The target is a DUF1905 domain-containing protein from Micrococcaceae: MSESYEFRAPLWLYPGESAWHFITLPVDIADEIREESAGFRRGFGSVKVTADIAGHQWQTSIFPDTGSGSYLLPVKRAVRAAARIAAGDDVDVRLVVITT

The starting nanobody, numbered sequentially rather than by an antibody scheme: EVQLVESGGGVVQPGGSLRLSCAASGFTSSIIFMSWVRQAPGKGPEWVSSIMLVGDSKLYADSVKGRFTISRDNSKNTLYLQMNSLRPEDTALYYCAKESVSDDGDKYYSSQGTLVTVSS

Backbone model:
Amino acid sequence: MSESYEFRAPLWLYPGESAWHFITLPVDIADEIREESAGFRRGFGSVKVTADIAGHQWQTSIFPDTGSGSYLLPVKRAVRAAARIAAGDDVDVRLVVITT
Amino acid sequence: EVQLVESGGGVVQPGGSLRLSCAASGFTSSIIFMSWVRQAPGKGPEWVSSIMLVGDSKLYADSVKGRFTISRDNSKNTLYLQMNSLRPEDTALYYCAKESVSDDGDKYYSSQGTLVTVSS
Repeated sequence: MSESYEFRAPLWLYPGESAWHFITLPVDIADEIREESAGFRRGFGSVKVTADIAGHQWQTSIFPDTGSGSYLLPVKRAVRAAARIAAGDDVDVRLVVITT
Repeated sequence: EVQLVESGGGVVQPGGSLRLSCAASGFTSSIIFMSWVRQAPGKGPEWVSSIMLVGDSKLYADSVKGRFTISRDNSKNTLYLQMNSLRPEDTALYYCAKESVSDDGDKYYSSQGTLVTVSS
């Protein structure tokens, strides 16, 4: 049974050619997700999630980041536009791990 | 069309080394996470190593830590796996994979694979 994880964290812009926007999960949330996903043989790699920001849901992956000890959630341009968020904003996020 | 083309497989003695390459073509803007995966005869796929485009994160399965090194040449959009101290249990079909995030959706691409055989 997949759990729902809720947290608030800043949206930030990764400098580079792609201009990717990320939210870094709080480490305690990342630890819980790491434990939940360990049984999928992907516990060392990315984790598929359903994400919700401001009522806008989409499916994506969160990616491990050794520097923070956490995961990075990429936030697509279409989601940022629909939720009216930009780099520097604190964002409320809900994640559900996709087990299938 | 997105293509991943791998090379560098072959037959090697235990304790030997090989370097695998995975060249990406047809990619546009969205490479975030690239991996090496292997499949030994009669077994399911096993994740080996990954590299994150962002943040320089490199990850290894416990079975290969200290022996394999993942790297990337950004100018050539090429992923590498340096395999040292090879053992017979490393014998497998090795392929590279890319997990792509874009506004068009998330996609997974994999190569056809290159055979590595470690035997006396």

Every structure and binding outcome here is a computational prediction, not an assay result.

Problem: Binder Glu99 hydrogen-bonds to target Ser46 and Ser61 and rests against Phe63. If we mutate glutamate 99 to tyrosine, what happens to binding?

Solution: Predicted binding decreases sharply, so the starting design remains the parent. The variant cannot be placed confidently on the target, perhaps because a bulky ring cannot reproduce the carboxylate's bonds.

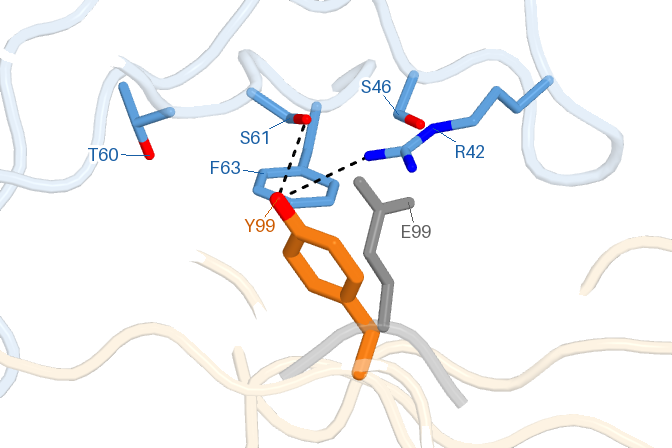
Glutamate 99 to tyrosine, with the old side chain gray, the new one orange, and target residues including Ser46, Ser61 and Phe63 blue. Throughout, dashed lines are the polar contacts of just the one model drawn; the discussion ignores those that don't recur across predictions.

Problem: Binder Val101 sits against target Trp20, Phe63 and Pro74. How does valine 101 to isoleucine affect recognition?

Solution: Modelled recognition looks essentially the same, and valine stays. Isoleucine keeps Phe63 and Pro74 but loses Trp20, so its extra carbon seems to buy nothing.

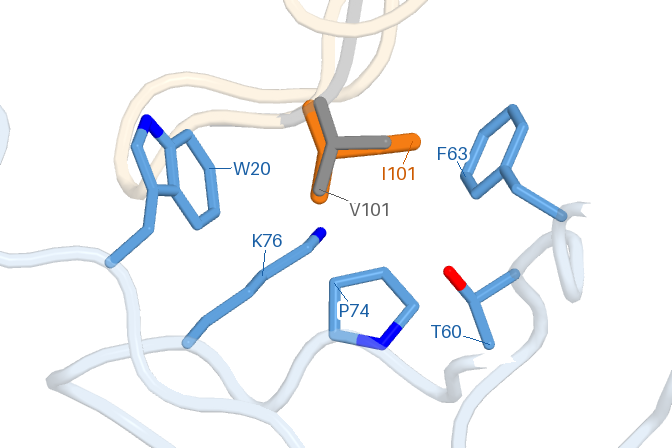
Valine 101 to isoleucine, with target Trp20, Phe63 and Pro74.

Problem: Binder Met52 contacts target Phe63 and Leu72. What's the verdict on methionine 52 to valine?

Solution: Indifferent: no real change is predicted, and the parent stands. Valine only grazes target Phe63 and Pro64, but binder Val54 picks up target Leu72, possibly compensating.

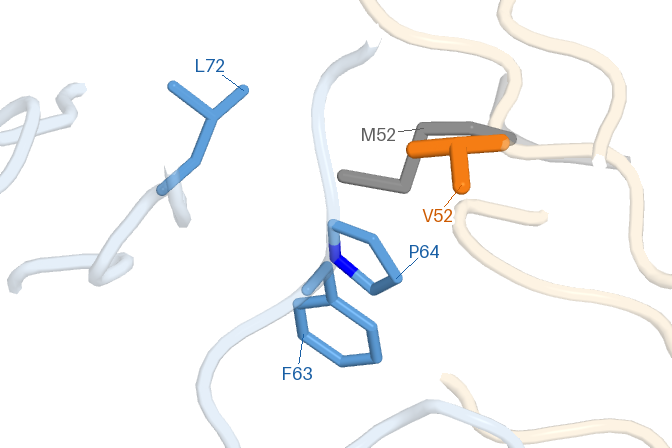
Methionine 52 to valine, with target Phe63, Pro64 and Leu72.

Problem: Binder Asp103 holds target Arg77 through packing, a salt bridge and a bond to its backbone. What should aspartate 103 to glutamate do to binding strength?

Solution: Probably nothing, by the prediction, so aspartate stays. The longer glutamate keeps the backbone bond and packing, and new contact with target Lys76 may offset losing the salt bridge.

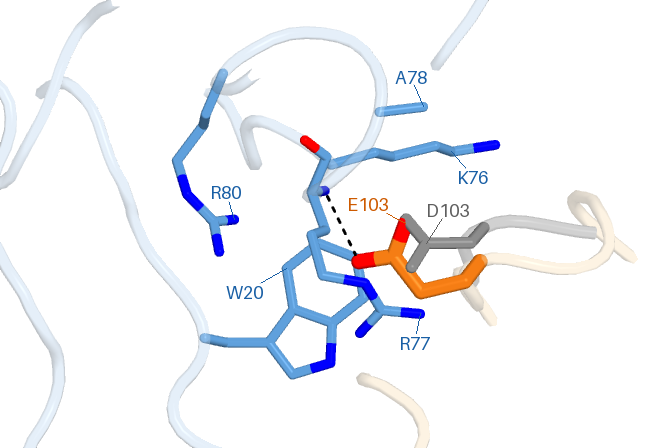
Aspartate 103 to glutamate, with target Lys76 and Arg77.

Problem: Binder Met52 still lies against target Phe63 and Leu72. What happens to binding with methionine 52 to leucine?

Solution: Predicted binding increases, and this variant becomes the parent. Leucine packs against Phe63 alone, so contacts don't explain the gain. It may combine less flexibility than methionine with more reach than valine.

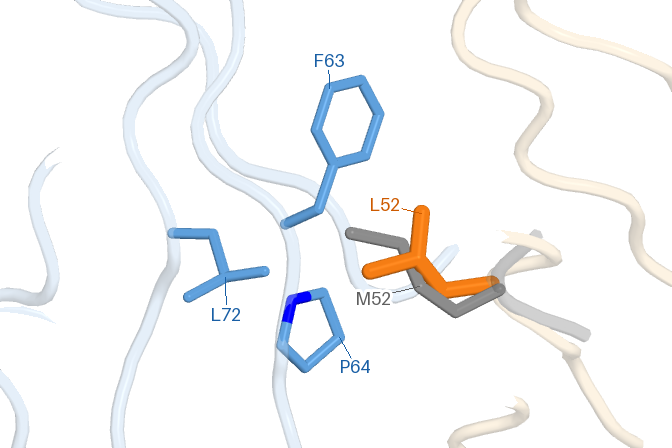
Methionine 52 to leucine, with target Phe63, Pro64 and Leu72.

Problem: Binder Gly55 just brushes target Tyr14. What does glycine 55 to arginine do to recognition?

Solution: Computed recognition is about the same, and the parent is kept. Arginine meets target Trp12 and Leu72 and forms a salt bridge with Asp65. Contacts also appear elsewhere, yet add up to no clear benefit.

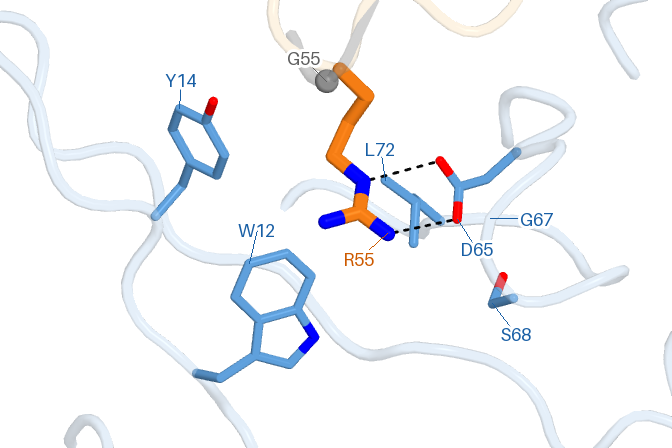
Glycine 55 to arginine, with target Trp12, Asp65 and Leu72.

Problem: Binder Phe33 lies across target Phe44, Gly45, Ser46, Phe63 and Pro64. What's the verdict on phenylalanine 33 to glutamate?

Solution: Unfavorable: weaker predicted binding, so phenylalanine stays. Glutamate still touches both target phenylalanines and hydrogen-bonds to Ser46 and the Gly45 backbone, but loses Pro64. Those bonds probably cannot repay the cost of burying a charge among aromatic rings.

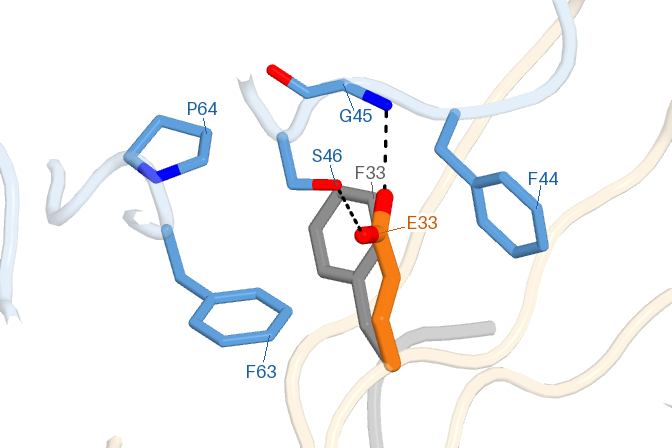
Phenylalanine 33 to glutamate, with target Phe44, Gly45, Ser46 and Phe63.

Problem: Binder Ser30 hardly reaches target Trp20. What would you expect from serine 30 to asparagine?

Solution: Binding is predicted to strengthen, and Asn30 joins Leu52 in the parent. Asparagine only skims target Ser18 and Trp20, so the benefit may be indirect. Binder Val101 gains a backbone hydrogen bond to target Trp20, although binder Asp106 loses its salt bridge with target Lys76.

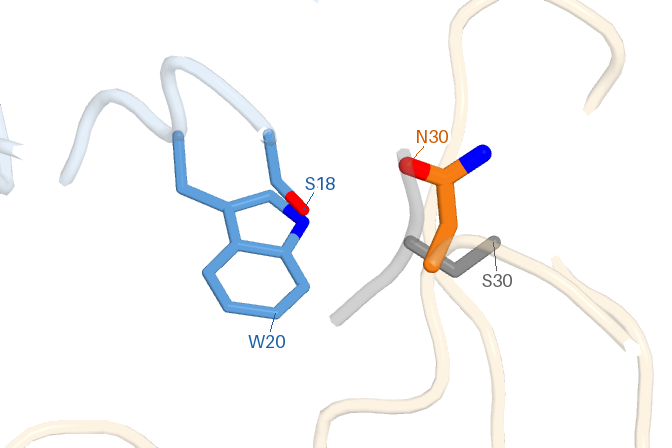
Serine 30 to asparagine, with target Ser18 and Trp20.

Problem: In this parent, binder Gly55 again only grazes target Tyr14. What happens if we introduce glycine 55 to arginine here?

Solution: Predicted binding increases, and Arg55 is carried forward. It pairs with target Asp65, while binder Ser57 loses a hydrogen bond to target Thr66. The salt bridge also formed before Asn30 arrived, without a gain, so background may matter in ways the contacts don't reveal.

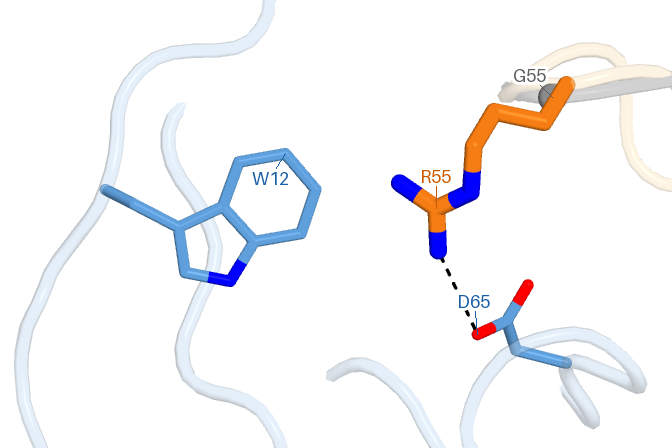
Glycine 55 to arginine, with target Trp12 and Asp65.

Problem: Binder Asn30 now hydrogen-bonds to target Ser18. How does asparagine 30 to proline affect recognition?

Solution: Modelled recognition suffers, and asparagine stays. Proline trades the bond for packing against Ser18 and Trp20, and binder Val54 loses target Leu72. A rigid, nonpolar ring may suit this binder loop poorly.

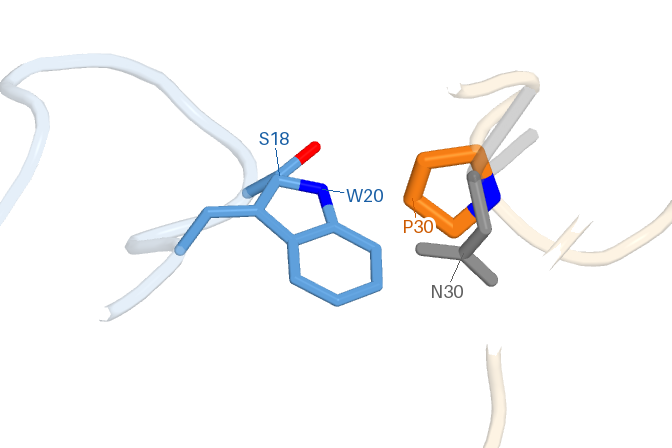
Asparagine 30 to proline, with target Ser18 and Trp20.

Problem: Starting from that same bond to target Ser18, what's the verdict on asparagine 30 to aspartate?

Solution: Indifferent: no real change in predicted binding, and no new parent. Aspartate makes only glancing contact with target Ser18 and Trp20, suggesting that polarity and shape matter more than that particular bond.

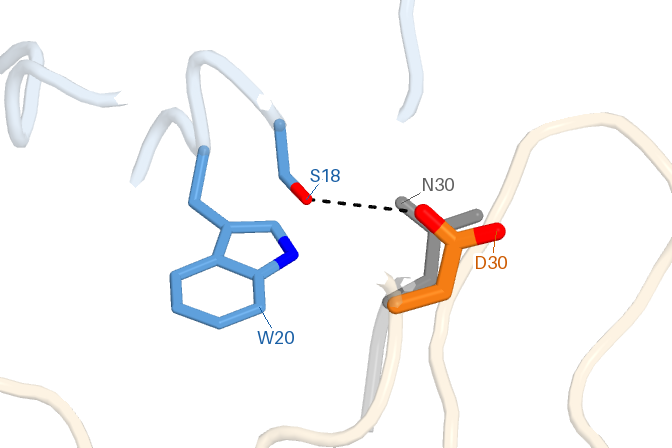
Asparagine 30 to aspartate, with target Ser18 and Trp20.

Problem: Binder Val101 touches target Phe63 and Pro74, and its backbone bonds to Trp20. What should valine 101 to leucine do to binding strength?

Solution: Probably nothing, according to the prediction, and valine remains. Leucine keeps the packing and loses the bond, while hydrogen bonds appear elsewhere. The site seems to tolerate several branched hydrophobic side chains.

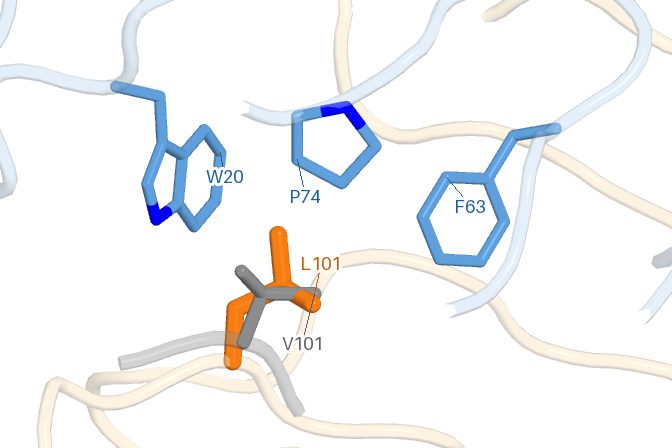
Valine 101 to leucine, with target Trp20, Phe63 and Pro74.

Problem: Binder Leu53 scarcely meets target Tyr14. If we mutate leucine 53 to valine, what happens to binding?

Solution: Computed binding increases, making this variant the parent. Valine settles against target Trp20, and binder Ser35 and Ser57 gain hydrogen bonds to the target's Phe44 backbone and Thr66, respectively. The compact side chain may let the loop seat better.

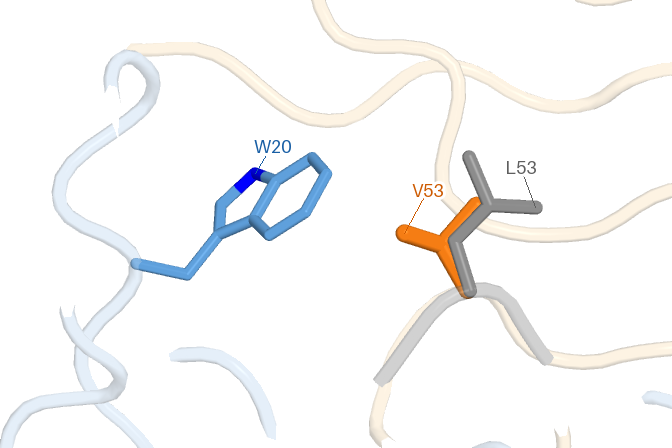
Leucine 53 to valine, with target Trp20.

Problem: Binder Ser57 nestles against target Thr66, hydrogen-bonding to it and to Asp65. How does serine 57 to lysine affect recognition?

Solution: Predicted recognition suffers badly, so serine stays. Lysine loses both bonds and merely brushes target Asp65, Thr66 and Gly67. Despite the nearby negative charge, a long cation apparently cannot replace a short, well-placed hydroxyl.

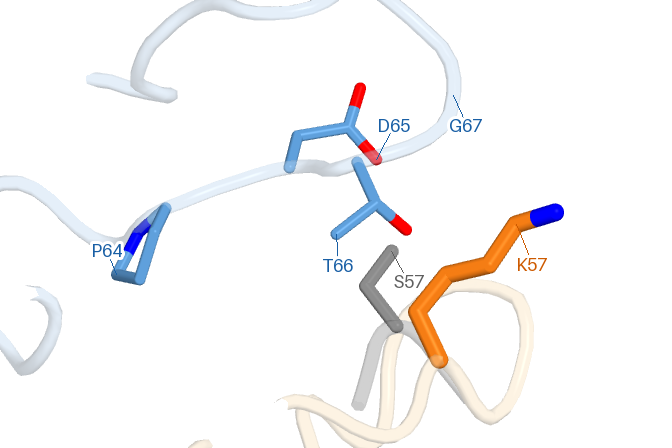
Serine 57 to lysine, with target Asp65, Thr66 and Gly67.

Problem: Binder Ser50 lightly touches target Phe44. What's the verdict on serine 50 to leucine?

Solution: Unfavorable: much weaker predicted binding, and the parent stands. Leucine reaches target Pro64, but binder Ser35 and Val37 lose their hold on target Phe44, and binder Val53 loses target Trp20. The added bulk probably pushes the surfaces out of register.

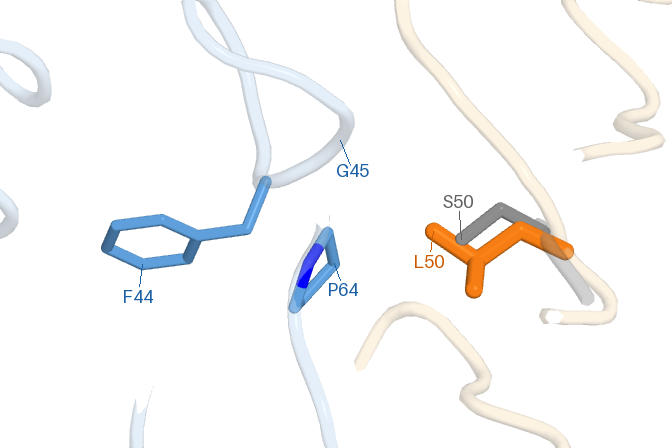
Serine 50 to leucine, with target Phe44, Gly45 and Pro64.

Problem: Binder Asn30 still bonds to target Ser18. What would you expect from asparagine 30 to isoleucine?

Solution: Binding is predicted to weaken greatly, so asparagine is kept. Isoleucine presses against target Ser18 and Trp20, while binder Ile32 and Val53 lose that tryptophan. As with proline, nonpolar packing here seems to disturb more useful contacts nearby.

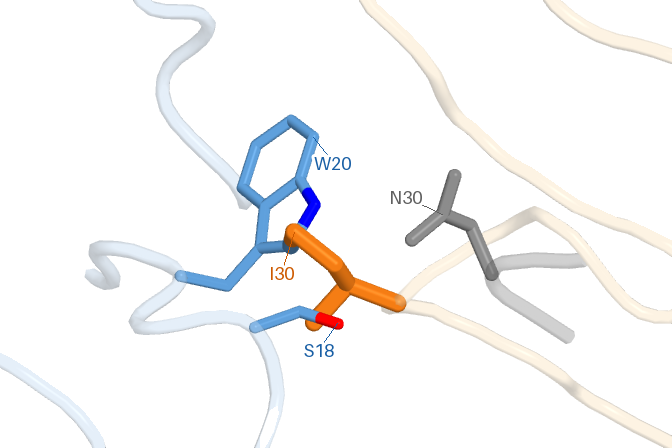
Asparagine 30 to isoleucine, with target Ser18 and Trp20.

Problem: Binder Ile32 sits among target Trp20, Phe22 and Phe63. What happens to binding with isoleucine 32 to tryptophan?

Solution: Predicted binding decreases steeply, and isoleucine stays. Tryptophan finds no lasting target contact, and binder Asn30 loses its bond to target Ser18. The indole is probably too large for this aromatic cluster.

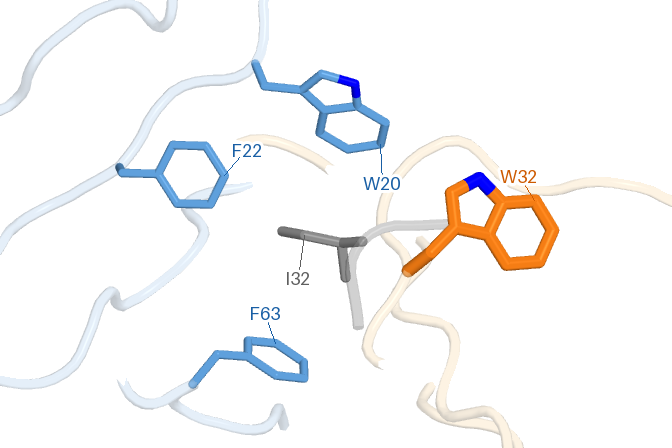
Isoleucine 32 to tryptophan, with target Trp20, Phe22 and Phe63.

The best variant overall combines serine 30 to asparagine, methionine 52 to leucine, leucine 53 to valine and glycine 55 to arginine. It ranks far above the start in predicted binding, with a confidently modelled interface.

Its sequence: EVQLVESGGGVVQPGGSLRLSCAASGFTSNIIFMSWVRQAPGKGPEWVSSILVVRDSKLYADSVKGRFTISRDNSKNTLYLQMNSLRPEDTALYYCAKESVSDDGDKYYSSQGTLVTVSS

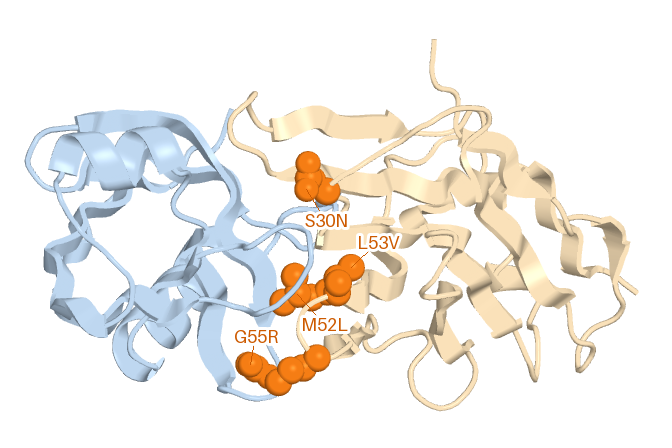
The final complex, with the target pale blue, the binder pale orange and side chains that differ from the start as orange spheres.

For this target, the predictions favor a closely fitted hydrophobic center. Binder Ile32, Phe33, Leu52 and Val101 surround target Phe63, while binder Val53 meets target Trp20. Position 101 accepts valine, isoleucine or leucine, whereas leucine does best of the residues tried at 52.

They also favor well-placed polar groups: binder Glu99 facing target Ser46 and Ser61, binder Ser57 facing target Asp65 and Thr66, and asparagine or aspartate at binder position 30. Either acidic residue serves at 103, beside target Arg77. Binder Arg55 pairs with target Asp65, though its benefit appears only in the parent carrying Asn30.

The predictions argue against large aromatics at 32 or 99, a negative charge at 33, bulk at 50, lysine at 57, and proline or isoleucine at 30. A new contact seems worth having only if it leaves the important existing ones in place.